An arginine projects from a helix of the target, a PIN domain-containing protein from Streptomycetaceae, placing a positive charge beside a patch of leucines and a methionine. Facing it is a helical minibinder of 69 residues.

The target sequence: MRVFIETYKAIRARHRAARQAGLRSYTVVLDWTAKVLVDHDYEPEVVTVRASSPLAAEMNALLDVARAHAKATGQFGGLEGRALLLAATSHLKVLATFDGAHSPVHSDHF

The starting binder: SNNAALLAKAFALAETGGEEYAEEIYELLKELPEDVYEQIEDFIEEVKEEGDEDAEDFEELFEEFKKNQ

Backbone model:
């Protein structure tokens, strides 16, 4: 029993480590849709994430921004997980995805 | 079209009763170019490893979709 459990934990840890080693940094620029900007003065979001691909990075960035925005403003309030992700797709769009971790050093508009 | 938005919508709809939304999910997946299919598979594996058991339903839908392309 214990040897099997320890072997299983080691296998899972190795898979997690291999996945983490395969992750790359991406910088995703998100903007709010025109519908949202009619009623709000929101600025584009710049998010650095680690992911296995640009598409995964974009998905993670959408969710991260939606979670942060829900916490800060109450928009998306009560939604979590996939329901939150679905709501985010009607409010945010991906403008650009860059390979690597980047931070804006100056922005008048984001 | 925005690939992340298409995938996010398809993935979310699959959770809420994939059979009811099957045609909408299929149409969303059709707009995704084949050159991102490996990235979609990687994303599915990522969410499964984070404990999203319902991702298996989306995985089945995506595999069936690929068979019909």
């Amino acid at each position: 029993m214990r040897v099997f459990i320890e072997t299983y934990k080691a296998i899972r840890a190795r898979h997690r480590a291999a996945r983490q080693a395969g992750l790359r940094s991406y910088t995703v620029v998100l903007d709010w849709t025109a519908k949202v900007l009619v009623d709000h003065d929101y600025e584009p979001e710049v998010v650095t994430v680690r992911a296995s691909s640009p598409l995964a990075a974009e998905m993670n960035a959408l969710l991260d921004v939606a979670r942060a925005h829900a916490k800060a403003t109450g928009q998306f309030g009560g939604l979590e997980g996939r329901a939150l992700l679905l709501a985010a797709t009607s409010h945010l769009k991906v403008l650009a995805t860059f390979d690597g971790a980047h931070s804006p050093v100056h922005s008048d508009h984001f | 079209s925005n690939n992340a938005a298409l995938l996010a919508k398809a993935f979310a709809l699959a959770e809420t009763g994939g059979e009811e939304y099957a045609e909408e999910i299929y149409e969303l997946l059709k707009e995704l170019p084949e050159d991102v299919y490996e990235q979609i598979e990687d994303f599915i594996e990522e969410v499964k490893e984070e404990g999203d058991e319902d991702a298996e339903d989306f995985e089945e839908l995506f595999e069936e979709f690929k068979k019909n392309q």

All structures and binding outcomes here are computational predictions, with nothing measured in a lab.

That arginine is the target's R82, and it forms salt bridges with binder E15 and D52. The binder's first helix covers the hydrophobic patch, while its third runs past target S52, S53 and L55. Each step makes changes to the baseline, meaning the best binder so far.

Step 1 is A4V+D54T. Binder A4 grazes the target around L55 and M59, and D54 has a backbone hydrogen bond with target R82. Predicted binding is reduced, and the binder cannot be placed reliably. Both new side chains branch close to the backbone, which may sit poorly in helices.

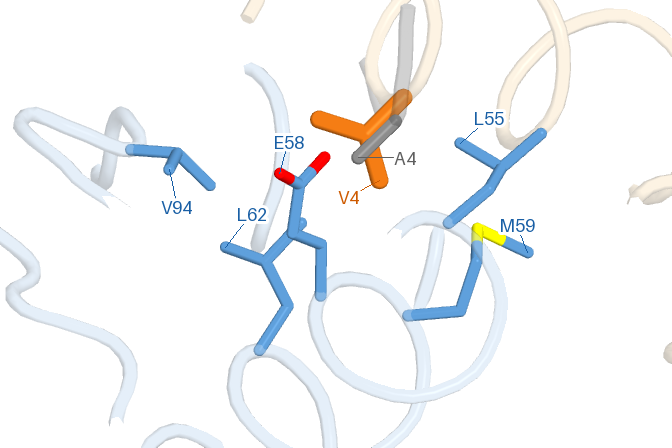
A4V near target L55, E58, M59, L62 and V94, with the old side chain gray, the new one orange and target residues blue. Throughout, dashed lines are the polar contacts of just the one model drawn; a bond that most other predictions lack is treated as absent in the text.

Step 2, F11W+F43Y, replaces rings that rest against target R82 and M59, respectively. Predicted binding is improved, and this becomes the baseline. W11 stays on R82, Y43 reaches target A56 as well as M59, and the third helix gains contacts while the first sheds some. The larger rings may settle the binder differently, though neither can be credited alone.

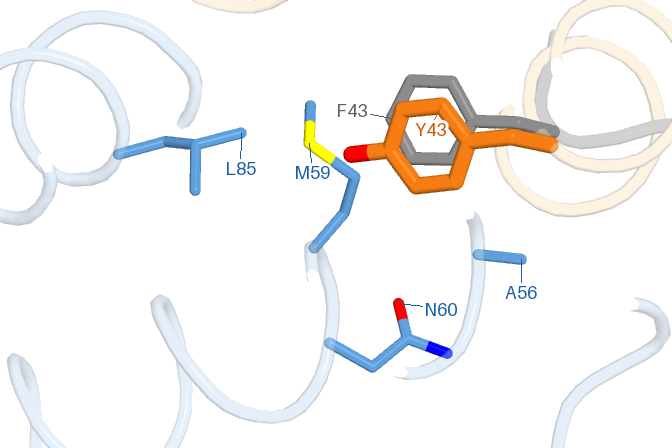
F43Y beside target A56, M59, N60 and L85.

In step 3, D35S+V47L, D35 has no lasting contact and V47 only brushes target R82. The variant scores below the baseline, with no dependable placement. Such sparse contacts do not explain the loss.

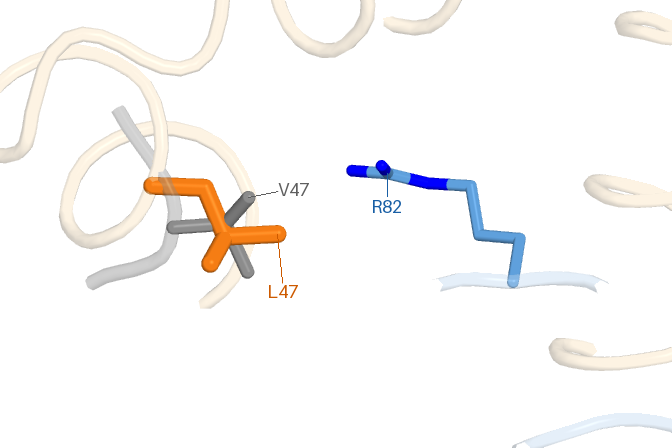
V47L and target R82.

Step 4 tries A12W+Y43W, where A12 touches target L86 and Y43 lies on target A56 and M59. Predicted binding is weaker and the arrangement becomes uncertain. Tryptophan may be too bulky at either spot.

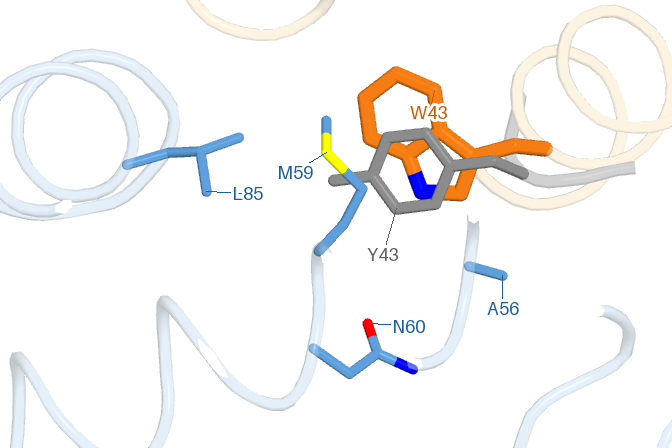
Y43W with target A56, M59, N60 and L85.

Step 5, W11M+D35S, changes the ring on target R82 and an aspartate outside the interface. Predicted binding is essentially unchanged, so the baseline stays. M11 still lies against R82, although binder E15 no longer packs there. A flexible nonpolar chain can apparently stand in for the ring.

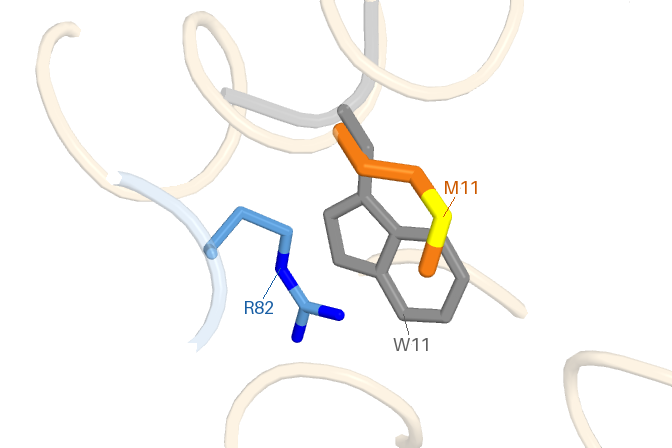
W11M next to target R82.

Step 6 brings E15W+D42Q. E15 forms a salt bridge with target R82, while D42 skims target S52 and S53. Predicted binding is sharply reduced, and no convincing complex emerges. Removing a charge partner of the arginine is a plausible cause.

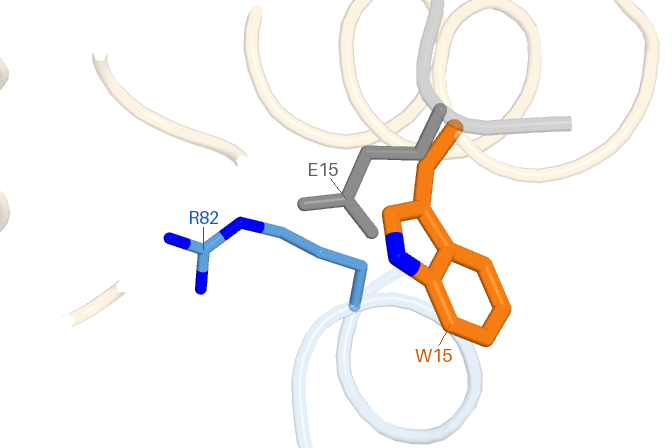
E15W facing target R82.

Step 7 is W11E+Q39W. W11 leans on target R82, and Q39 nestles against target S53, P54 and L55, hydrogen bonding to the L55 backbone. The pair scores far below the baseline, without a reliable fit. Tryptophan probably cannot mimic the glutamine's amide, and glutamate offers less nonpolar surface to the arginine's stem.

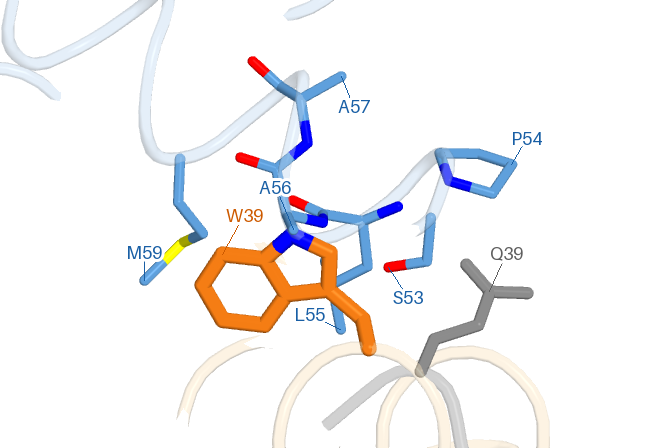
Q39W overlaid on the baseline pose, with target S53, P54, L55, A56, A57 and M59.

In step 8, K9L+E50D, K9 lies against target L86 and E50 just reaches target R19. Predicted binding is much weaker, and the binder's position is unresolved. Leucine would seem a natural neighbor for L86, so the contacts offer no clear reason.

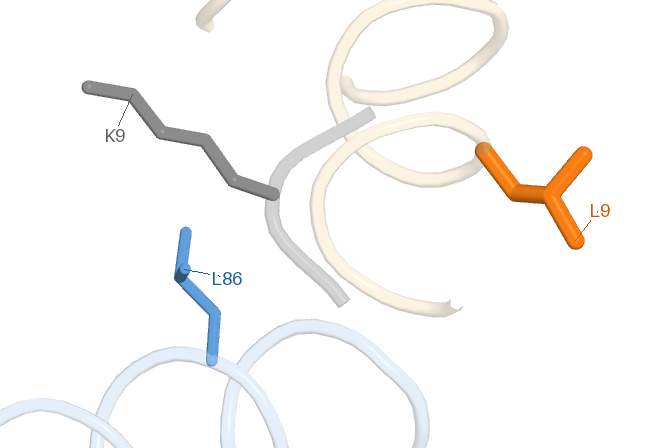
K9L overlaid on the baseline pose, beside target L86.

Step 9, L7M+Y43W, alters residues that share target M59, with Y43 also covering target A56. Predicted binding is greatly reduced, leaving no trustworthy structure. Y43W is common to this step and step 4, which suggests crowding without isolating it.

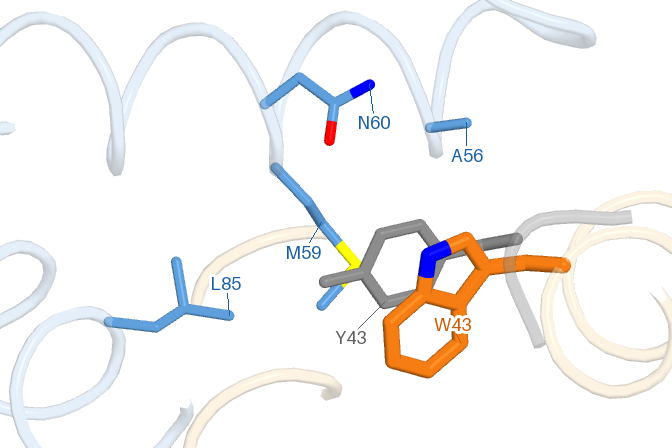
Y43W among target A56, M59, N60 and L85.

Step 10 uses Q39V+Y43I, replacing the glutamine bonded to target L55 and the ring over target A56 and M59. The result scores far below the baseline and has no settled orientation. Valine cannot make a side-chain hydrogen bond and isoleucine lacks a flat face, and either could matter.

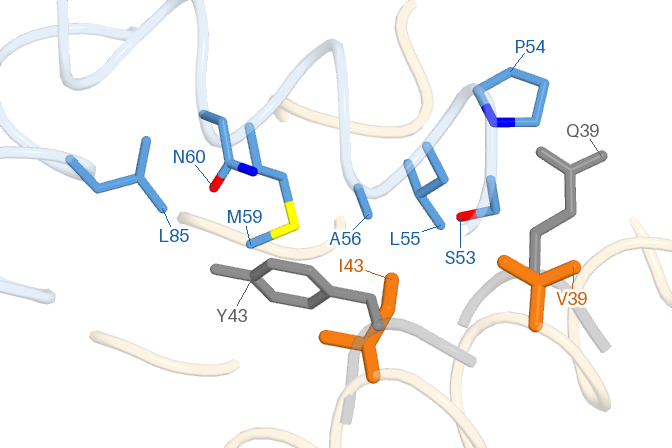
Q39V+Y43I with target S53, P54, L55, A56, M59, N60 and L85.

Step 11, Q39M+I40E, changes neighbors that both touch target L55. Predicted binding is far weaker, with the docking uncertain. Methionine has roughly glutamine's length but no amide, and a charge next to the leucine is probably costly.

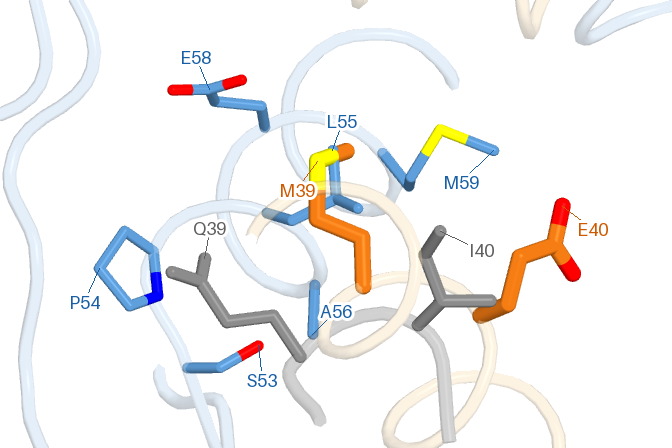
Q39M+I40E overlaid on the baseline pose, with target S53, P54, L55, A56, E58 and M59.

Step 12 is Y43V+E46T. Y43 covers target A56 and M59, while E46 hydrogen bonds to target S52 and N60. Predicted binding is heavily reduced, and no clear complex forms in the model. The shorter side chains likely fall short of those partners.

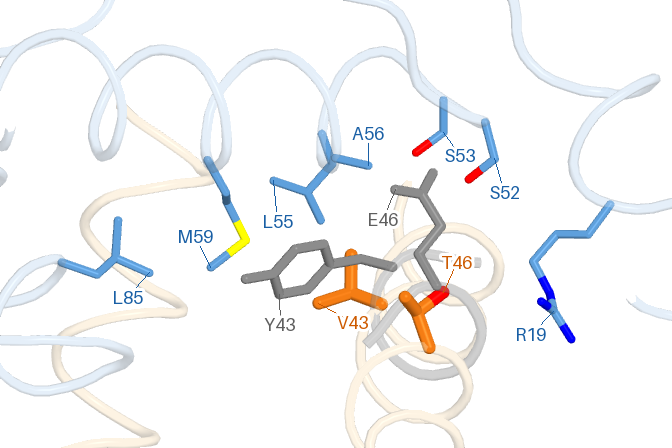
Y43V+E46T near target R19, S52, S53, L55, A56, M59 and L85.

Step 13, Y43F+E46F, revisits the same ring and hydrogen-bonding glutamate. It scores far below the baseline, with no firm placement. Since the starting binder docks with F43, suspicion falls mainly on F46, whose ring cannot replace the glutamate's hydrogen bonds.

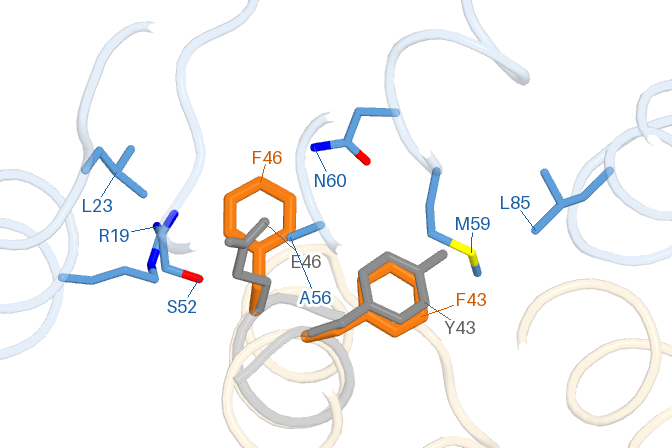
Y43F+E46F near target R19, L23, S52, A56, M59, N60 and L85.

In step 14, A4E+E15S, A4 sits lightly against a patch including target L55 and E58, and E15 pairs with target R82. Predicted binding is much weaker and the geometry doubtful. Repulsion from E58, the missing salt bridge, or both may be responsible.

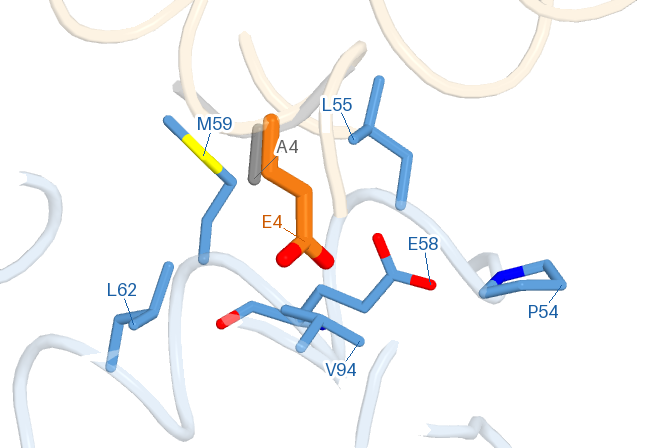
A4E overlaid on the baseline pose, with target P54, L55, E58, M59, L62 and V94.

Step 15 tries W11M+Y21N. W11 rests on target R82, while Y21, in the binder's second helix, has no persistent target contact. Predicted binding is much stronger, and both changes enter the baseline. M11 keeps the R82 contact and N21 stays off the target. Binder L7 regains target L55, and binder D42 closes on target S52 with a backbone hydrogen bond. W11M brings no gain alongside D35S in step 5, so Y21N may be helping indirectly, perhaps through how the helices sit together, but it is not tested alone.

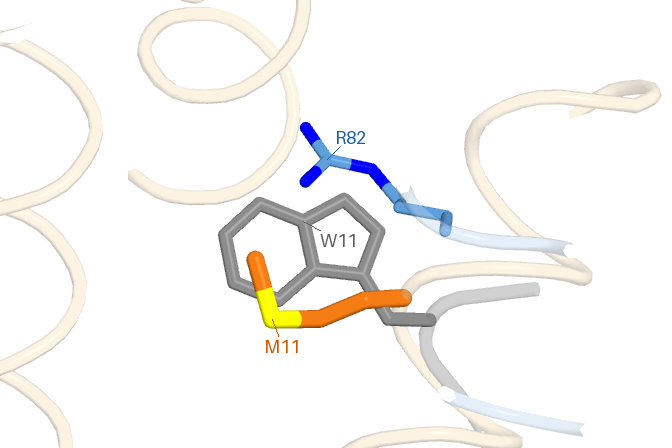
W11M against target R82.

Step 16 makes L29F+E49S, where L29 has no regular target partner and E49 lies against target R19. Predicted binding is reduced. S49 loses that contact, and although binder D54 gains a salt bridge to target R82, binder E15 loses its own. Backbone hydrogen bonds to target S52 and S53 also disappear, suggesting a shift across the interface.

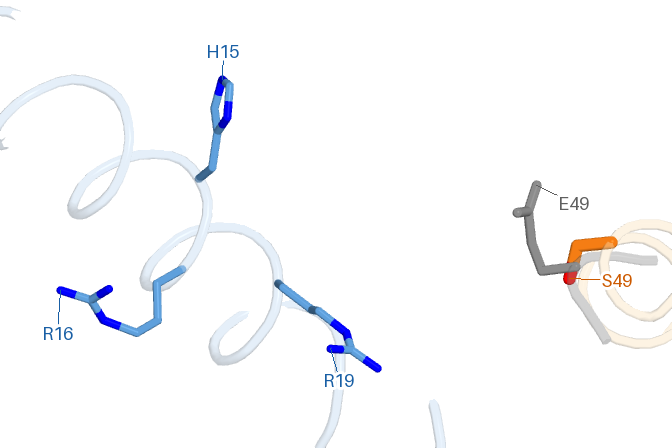
E49S with target H15, R16 and R19.

In step 17, N2K+G18D, N2 glances off target K93 and V94, and G18 has no consistent contact. The variant scores far below the baseline. Neither new residue engages the target steadily, and binder Q39 loses its backbone hydrogen bond with target S53. That hardly explains so large a drop.

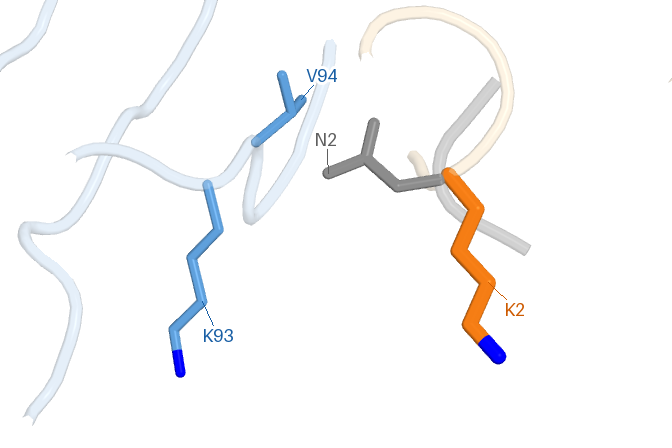
N2K near target K93 and V94.

Step 18 is L7M+Q39S. L7 touches target L55 and M59, and Q39 grips the target from S53 to L55. Predicted binding is far weaker. M7 retains only M59, and S39 only the backbone hydrogen bond with S53. Both let go of L55, a loss that new contacts with target L86 and R19 apparently cannot offset.

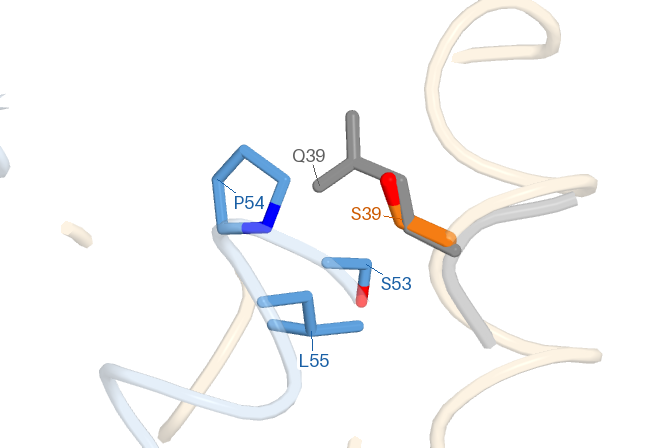
Q39S beside target S53, P54 and L55.

Step 19 combines A8L+E46R. A8 tucks against target L85, while E46 touches target L23 and A51 and hydrogen bonds to target S52 and N60. Predicted binding is greatly reduced, with no credible placement. Leucine may overfill the alanine's space, and arginine donates hydrogen bonds where glutamate accepts them.

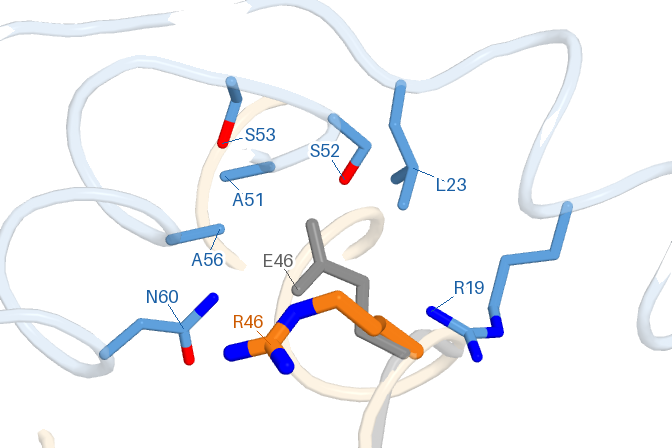
E46R overlaid on the baseline pose, with target R19, L23, A51, S52, S53, A56 and N60.

The best design overall comes from step 15 and differs from the start by F11M+Y21N+F43Y. Its predicted binding is much stronger than the starting binder's, and its interface is modelled with confidence.

Its sequence: SNNAALLAKAMALAETGGEENAEEIYELLKELPEDVYEQIEDYIEEVKEEGDEDAEDFEELFEEFKKNQ

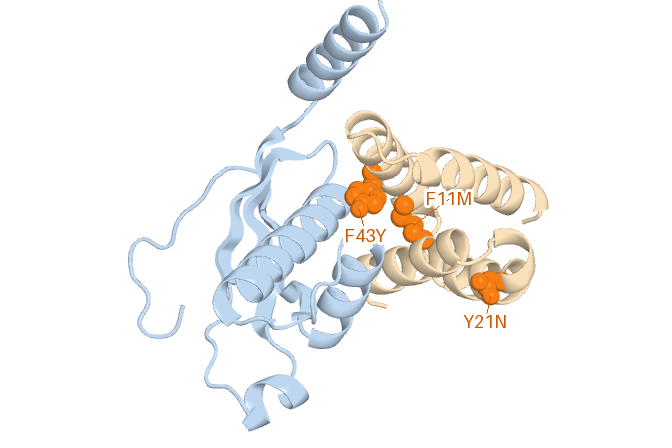
The whole final complex, with the target pale blue, the binder pale orange and the side chains of F11M+Y21N+F43Y as orange spheres.

The predictions favor a binder that meets target R82 with both nonpolar surface and negative charge: methionine or an aromatic ring at binder position 11, and acidic residues at 15 and 52. Along the first helix, binder A5, L7, A8 and K9 cover the target's hydrophobic patch and nearby T89, with the alanines probably allowing a close approach. Away from the interface, binder N21 is favored in combination with M11.

On the third helix, the predictions favor glutamine at 39 to bond with the target's L55 backbone, tyrosine at 43 to cover target A56 and M59, and glutamate at 46 to accept hydrogen bonds from target S52 and N60. Because changes come in pairs, the warnings for individual positions are inferences. Designs score lower when they replace binder E15, Q39 or E46, put tryptophan or a branched aliphatic residue at 43, enlarge the alanines at 4, 8 or 12, or bring a charge up against target L55.